FliT is a small, mostly helical bacterial flagellar protein, and the version targeted here comes from Herbaspirillum. The site lies mainly along its helices, where nonpolar side chains sit among charged ones. The binder is a nanobody of 115 residues.

The target sequence: MNGDDVIAIYESISKLTDEMLAAARAADWELLATLESQCGKHIANLKNCEDNVSLTDAHRNRKVDIIKKILEDDRDIRNLTEPGLRKLSALIQSNQTEQKLLNTYGMGG

The starting nanobody: QLQLVESGGGLVQAGGSMRLSCAASRNIGSYSMGWHRQAPGKQRELVAKIGFFGINYADSVKGRFTISRDNTKNTVYLQMNSLKVEDTAVYYCAAGRSFFFFDYWGQGTQVTVSS

Residues are numbered sequentially along each chain, not by an antibody convention. All structures and binding outcomes below are computed, and none has been measured.

In the starting model, two binder loops make most of the contacts. From CDR2, Phe53 rests against the target's Trp29, Leu32, Ala33, Glu36 and Thr81, while Phe52, Phe53 and Gly54 form backbone hydrogen bonds with that same Glu36. From CDR3, Ser98, Phe99 and Phe100 gather around the target's Asp74. Each variant makes one mutation in the best design so far and is compared with it.

Mutating phenylalanine 99 to leucine, in CDR3, is predicted to improve binding. The phenylalanine lies against the target's Met20, Asp74, Ile77 and Arg78. Leucine gives up Arg78 but keeps the others, along with the backbone hydrogen bond to Asp74. The nanobody also shifts, and its Phe52 now reaches Arg78. A smaller side chain that is still hydrophobic may let the two loops settle more comfortably against the helices. Leu99 is carried forward.

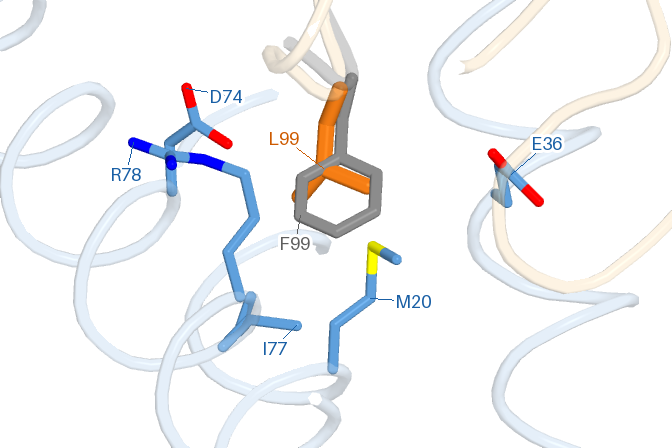
Phenylalanine 99 to leucine, with the old side chain in gray, the new one in orange, and the target's Met20, Glu36, Asp74, Ile77 and Arg78 in blue. In every panel, a dashed line is a polar contact in that particular model; some don't hold up in repeat predictions, and the text doesn't count them.

Changing phenylalanine 53 to isoleucine, in CDR2, gives a variant that ranks far lower. In the best design so far, this ring is surrounded by the target's Met20, Trp29, Leu32, Ala33, Glu36, Ile77 and Thr81, a largely nonpolar pocket. With isoleucine, the nanobody cannot be placed reliably on the target. Isoleucine is hydrophobic too, so the likely problem is that its shorter, branched shape cannot fill the space of a flat ring.

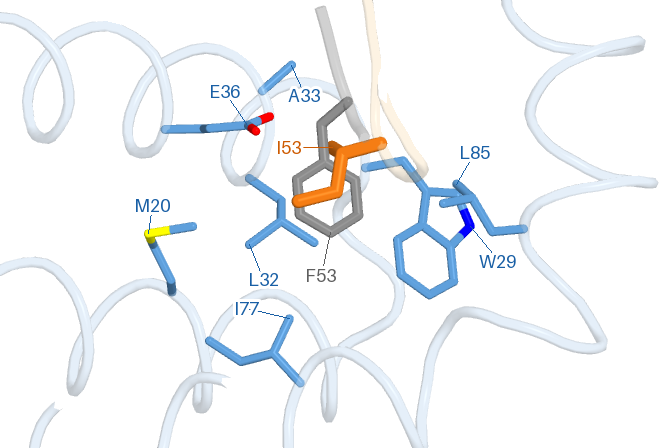
Phenylalanine 53 to isoleucine, among target residues including Met20, Trp29, Leu32 and Ile77.

Phenylalanine 53 to aspartate is expected to hurt badly, and no dependable binding arrangement emerges. Aspartate would bring a negative charge into nonpolar surroundings, next to the target's already negative Glu36. That cost probably adds to the loss of the ring.

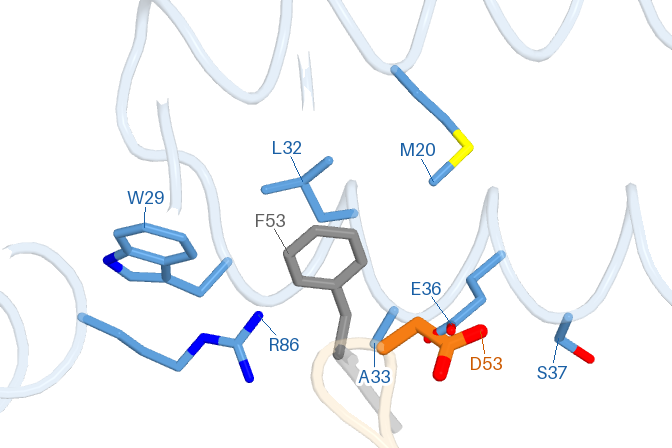
Phenylalanine 53 to aspartate, laid onto the earlier design's pose near the target's Met20, Trp29, Leu32 and Glu36.

In CDR3, arginine 97 to glutamine leaves the ranking about where it was. Both residues form a backbone hydrogen bond with the target's Arg78, and such a bond can survive a change of side chain. The positive charge at this binder position seems to add little. With no clear gain, Arg97 stays.

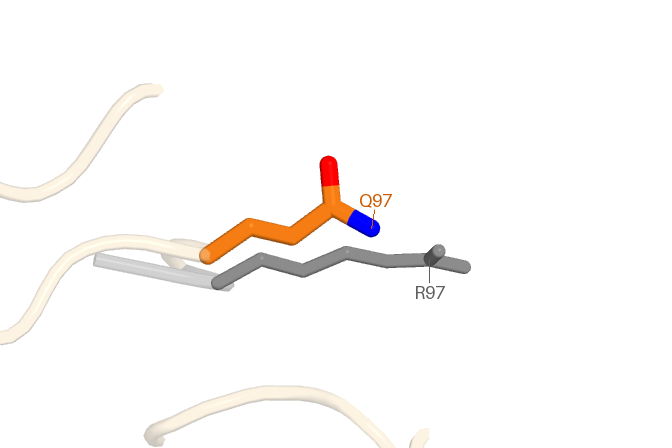
Arginine 97 to glutamine, with no target residue near enough to be drawn.

The variant carrying phenylalanine 53 to leucine underperforms by a wide margin in silico. Its placement is too uncertain to read new contacts from, but leucine presumably lacks the reach and broad face that let the ring touch both Trp29 and Ile77 on the target. The same substitution is favored at binder position 99, which shows how much a seemingly conservative swap depends on its surroundings.

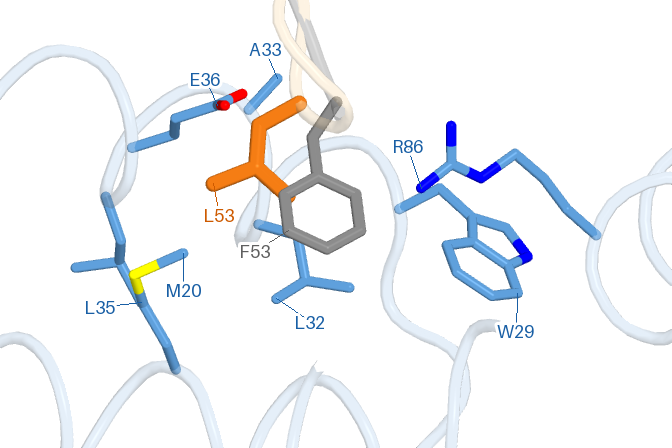
Phenylalanine 53 to leucine, overlaid on the earlier design's pose with the target's Met20, Trp29, Leu32 and Ala33.

Mutating phenylalanine 53 to asparagine is predicted to impair binding severely, leaving no well-defined complex. Asparagine is roughly aspartate's size but neutral, so charge alone cannot account for the aspartate result. A small polar amide is probably a poor match for the target's methionine, tryptophan and leucine side chains.

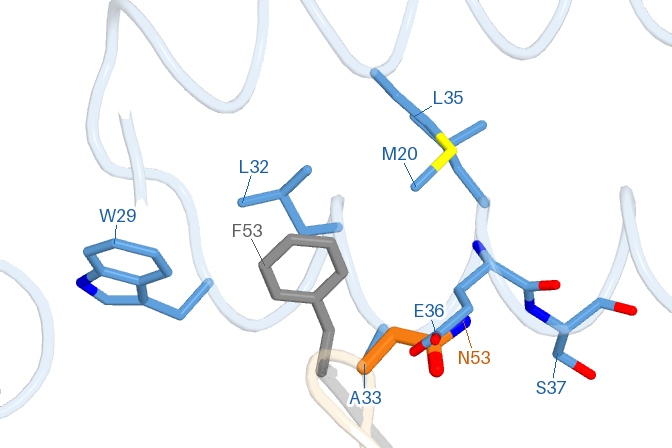
Phenylalanine 53 to asparagine, placed on the earlier design's pose beside the target's Met20, Trp29, Leu32 and Glu36.

With phenylalanine 53 to proline, the design ranks much lower, and the model offers no trustworthy fit to the target. Proline's compact ring could fill little of the pocket. It also restricts the backbone and has no amide hydrogen to donate, which may disturb the loop's hydrogen bonding to the target's Glu36.

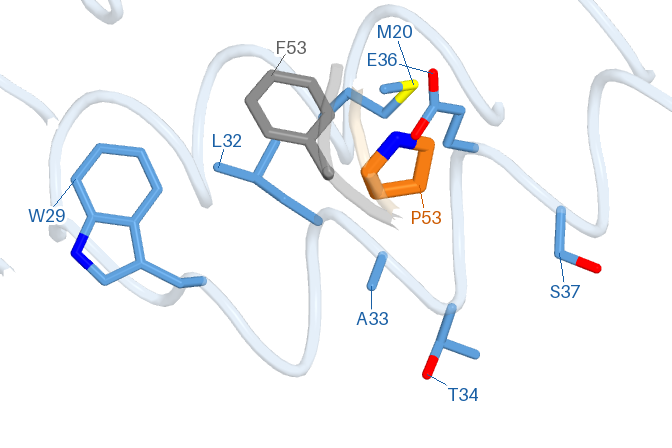
Phenylalanine 53 to proline, superimposed on the earlier design's pose with the target's Trp29, Leu32, Ala33 and Glu36.

Phenylalanine 100 to serine, in CDR3, is expected to hurt a great deal. This ring covers a different patch of the target, made of Thr17, Ile43, Ile70 and Asp74. With serine in its place, the nanobody's position becomes uncertain. A short hydroxyl side chain can hardly cover the isoleucines, which suggests that Phe100 serves as a second hydrophobic anchor.

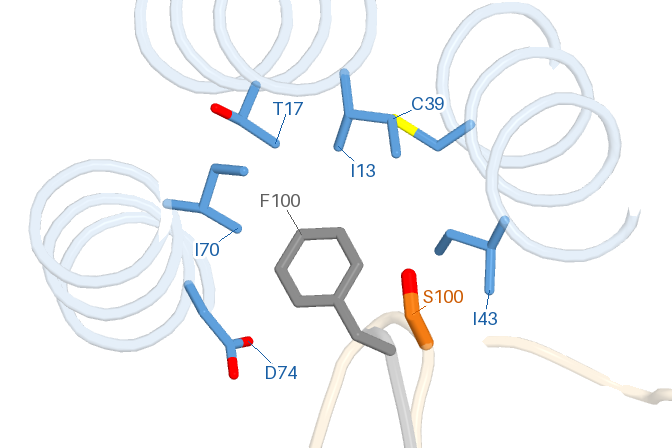
Phenylalanine 100 to serine, laid onto the earlier design's pose by the target's Thr17, Ile43, Ile70 and Asp74.

Changing arginine 97 to leucine makes no appreciable difference to predicted binding. The backbone hydrogen bond with the target's Arg78 persists. Charged, polar and hydrophobic residues all fare alike here, as expected if the position contributes mainly through its main chain. The best design so far keeps its arginine.

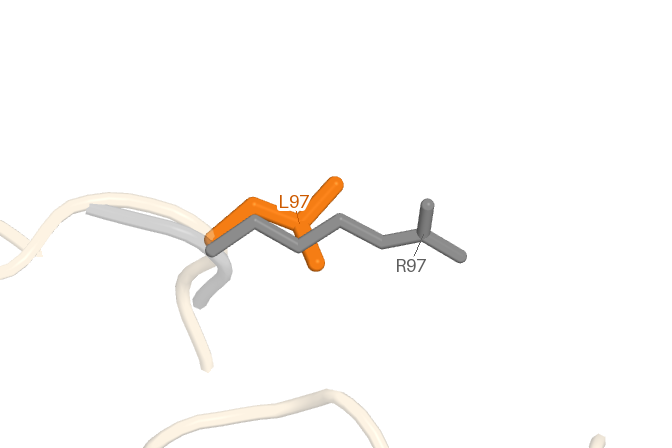
Arginine 97 to leucine, with no target residue lying close enough to appear.

Phenylalanine 53 to lysine ranks far below the best design so far and yields no credible bound arrangement. Lysine is long and could in principle pair with the target's Glu36. Its thin, flexible chain and charged tip, however, are probably no substitute for a rigid ring among nonpolar neighbors.

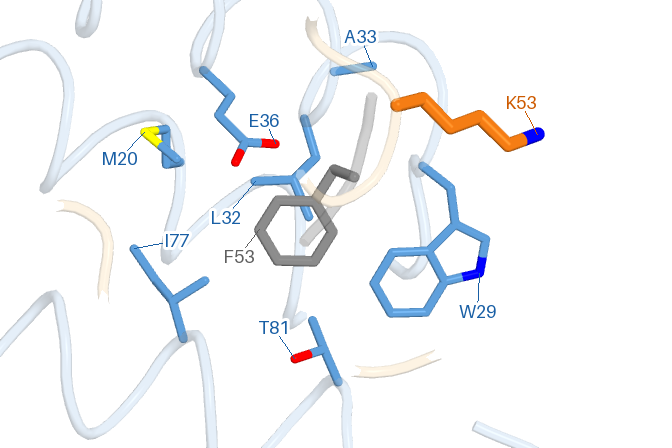
Phenylalanine 53 to lysine, with target residues including Trp29, Glu36, Ile77 and Thr81.

Mutating phenylalanine 53 to valine sharply impairs predicted binding, and where the nanobody would sit is unclear. Valine is nonpolar but short, and would likely leave much of the space beside the target's Met20 and Trp29 empty. Together with isoleucine and leucine, it suggests that hydrophobicity alone does not satisfy this pocket.

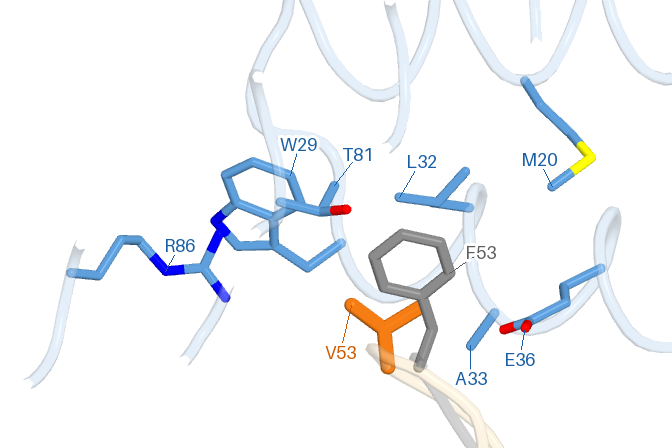
Phenylalanine 53 to valine, next to the target's Met20, Trp29, Leu32 and Thr81.

In CDR2, glycine 54 to serine ranks far higher. Glycine offers only a backbone hydrogen bond to the target's Glu36. Serine keeps it, adds a side-chain hydrogen bond to the same glutamate, and nestles against the target's Ala33. The nanobody moves as well, so that its framework Gln43 hydrogen bonds to the target's Asp51 and its Phe52 meets the target's Leu85. A small hydroxyl is a natural partner for a carboxylate held close to the backbone, although the gains elsewhere may share the credit. Ser54 joins Leu99 in the best design so far.

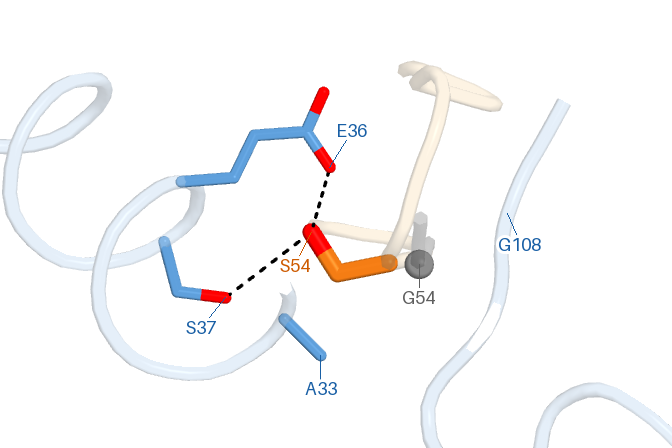
Glycine 54 to serine, with the old binder laid onto the new pose near the target's Ala33, Glu36, Ser37 and Gly108.

Glycine 51 to lysine, in the same loop, is predicted to impair binding greatly. The glycine only grazes the target's Glu36, whereas lysine lies against it and forms a salt bridge. As the nanobody repositions, its Lys49 also pairs with Glu36, and its Phe52 picks up the target's Trp29 and Arg86. But Phe52 loses its backbone hydrogen bond to Glu36 and its contact with Leu85, and the bond from binder Gln43 to target Asp51 disappears. Making room for lysine seems to disrupt a better arrangement, and the new salt bridges do not compensate.

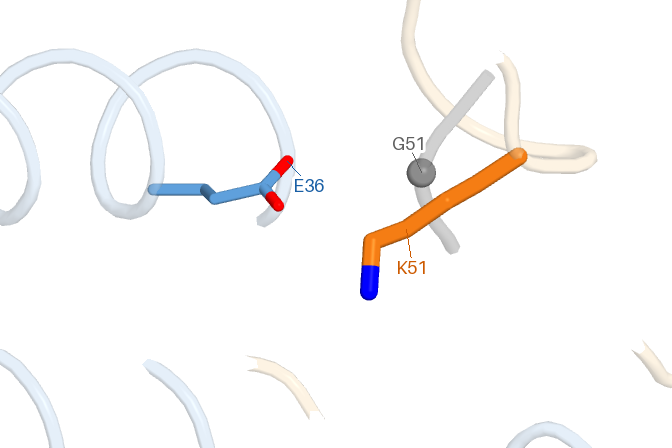
Glycine 51 to lysine beside the target's Glu36, with the old binder overlaid on the new pose.

The variant with phenylalanine 52 to alanine underperforms in silico. Alanine preserves the backbone hydrogen bond to the target's Glu36 but loses the ring's contacts with Arg78 and Leu85. The interface rearranges: binder Leu99 trades target Met20 for Arg78, binder Phe100 and Phe101 gain target Met20 and Ile70 respectively, and binder Phe53 slips away from target Trp29. The ring at position 52 may therefore both supply contact and help seat its neighbor.

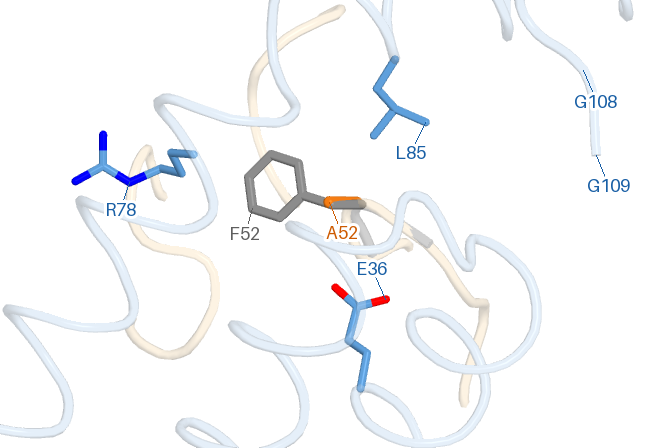
Phenylalanine 52 to alanine, with target residues including Glu36, Arg78 and Leu85.

Phenylalanine 52 to tyrosine ranks lower. Tyrosine retains the backbone bond to the target's Glu36 and the contact with Arg78, but not the one with Leu85. In the shifted complex, binder Leu99 loses target Ile77, and binder Phe100 exchanges target Asp74 for Ile13. Both replacements at position 52 give up Leu85, hinting that this nonpolar contact matters, though the wider movements could also be responsible. Phe52 stays.

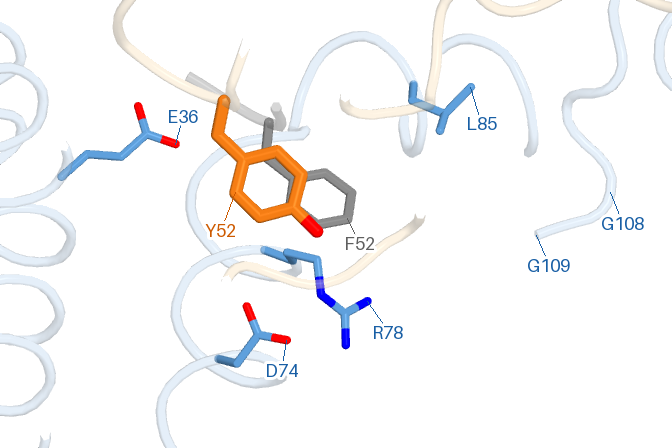
Phenylalanine 52 to tyrosine, near the target's Glu36, Asp74, Arg78 and Leu85.

Phenylalanine 53 to proline, now made with Ser54 present, is expected to hurt severely. As before, no reliable complex is predicted. The serine's added hold on the target's Glu36 apparently cannot offset having proline in place of the aromatic ring next door.

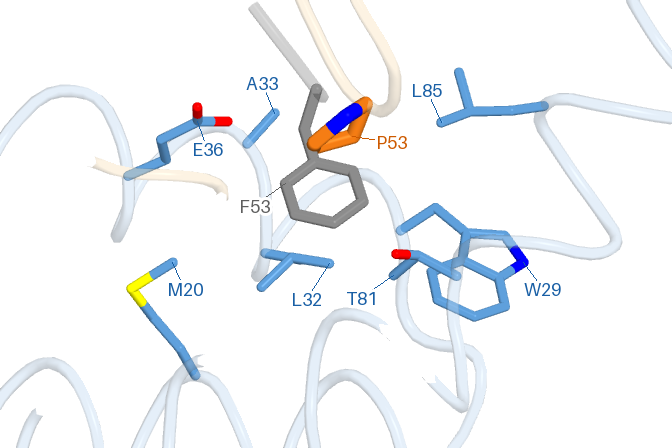
Phenylalanine 53 to proline, among the target's Met20, Trp29, Leu32, Glu36 and Thr81.

The best design overall combines phenylalanine 99 to leucine with glycine 54 to serine, and it ranks far higher than the starting nanobody. Its interface is modelled with confidence.

Its sequence: QLQLVESGGGLVQAGGSMRLSCAASRNIGSYSMGWHRQAPGKQRELVAKIGFFSINYADSVKGRFTISRDNTKNTVYLQMNSLKVEDTAVYYCAAGRSLFFFDYWGQGTQVTVSS

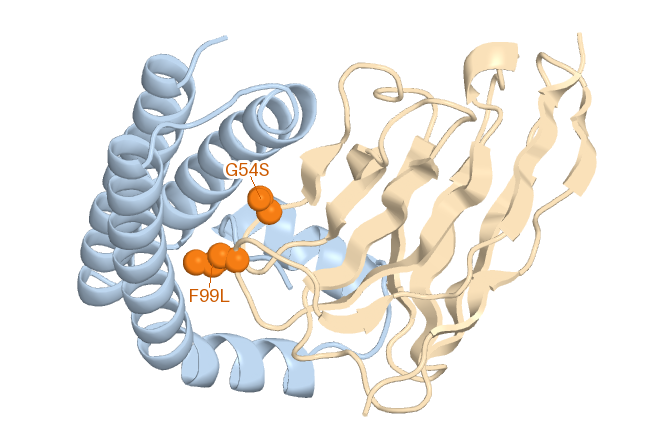
The whole final complex, with the target in pale blue, the binder in pale orange, and the changed side chains, Ser54 and Leu99, as orange spheres.

For this target, the predictions favor a binder with two hydrophobic anchors. Phe53 occupies the pocket around the target's Met20, Trp29 and Leu32, and every replacement tried there fares far worse, although none of them is aromatic. Phe100 covers the patch around the target's Ile43 and Ile70. Beside these anchors, phenylalanine is preferred at binder position 52, against the target's Arg78 and Leu85, while leucine does better than phenylalanine at position 99.

The favored design meets the target's acidic residues with hydrogen bonds: the CDR2 backbone and Ser54 engage Glu36, and Ser98 and the Leu99 backbone engage Asp74. Binder Asn56, Gln43 and Arg69 add polar contacts with target Ser37, Asp51 and Glu98 respectively, though these positions, like 98, are untested. Position 97 accepts quite different side chains. The predictions argue against replacing either anchor with something small or polar, putting an aliphatic residue or lysine at 53, trimming or hydroxylating the ring at 52, and swapping Gly51 for a bulky lysine, even when it brings a salt bridge.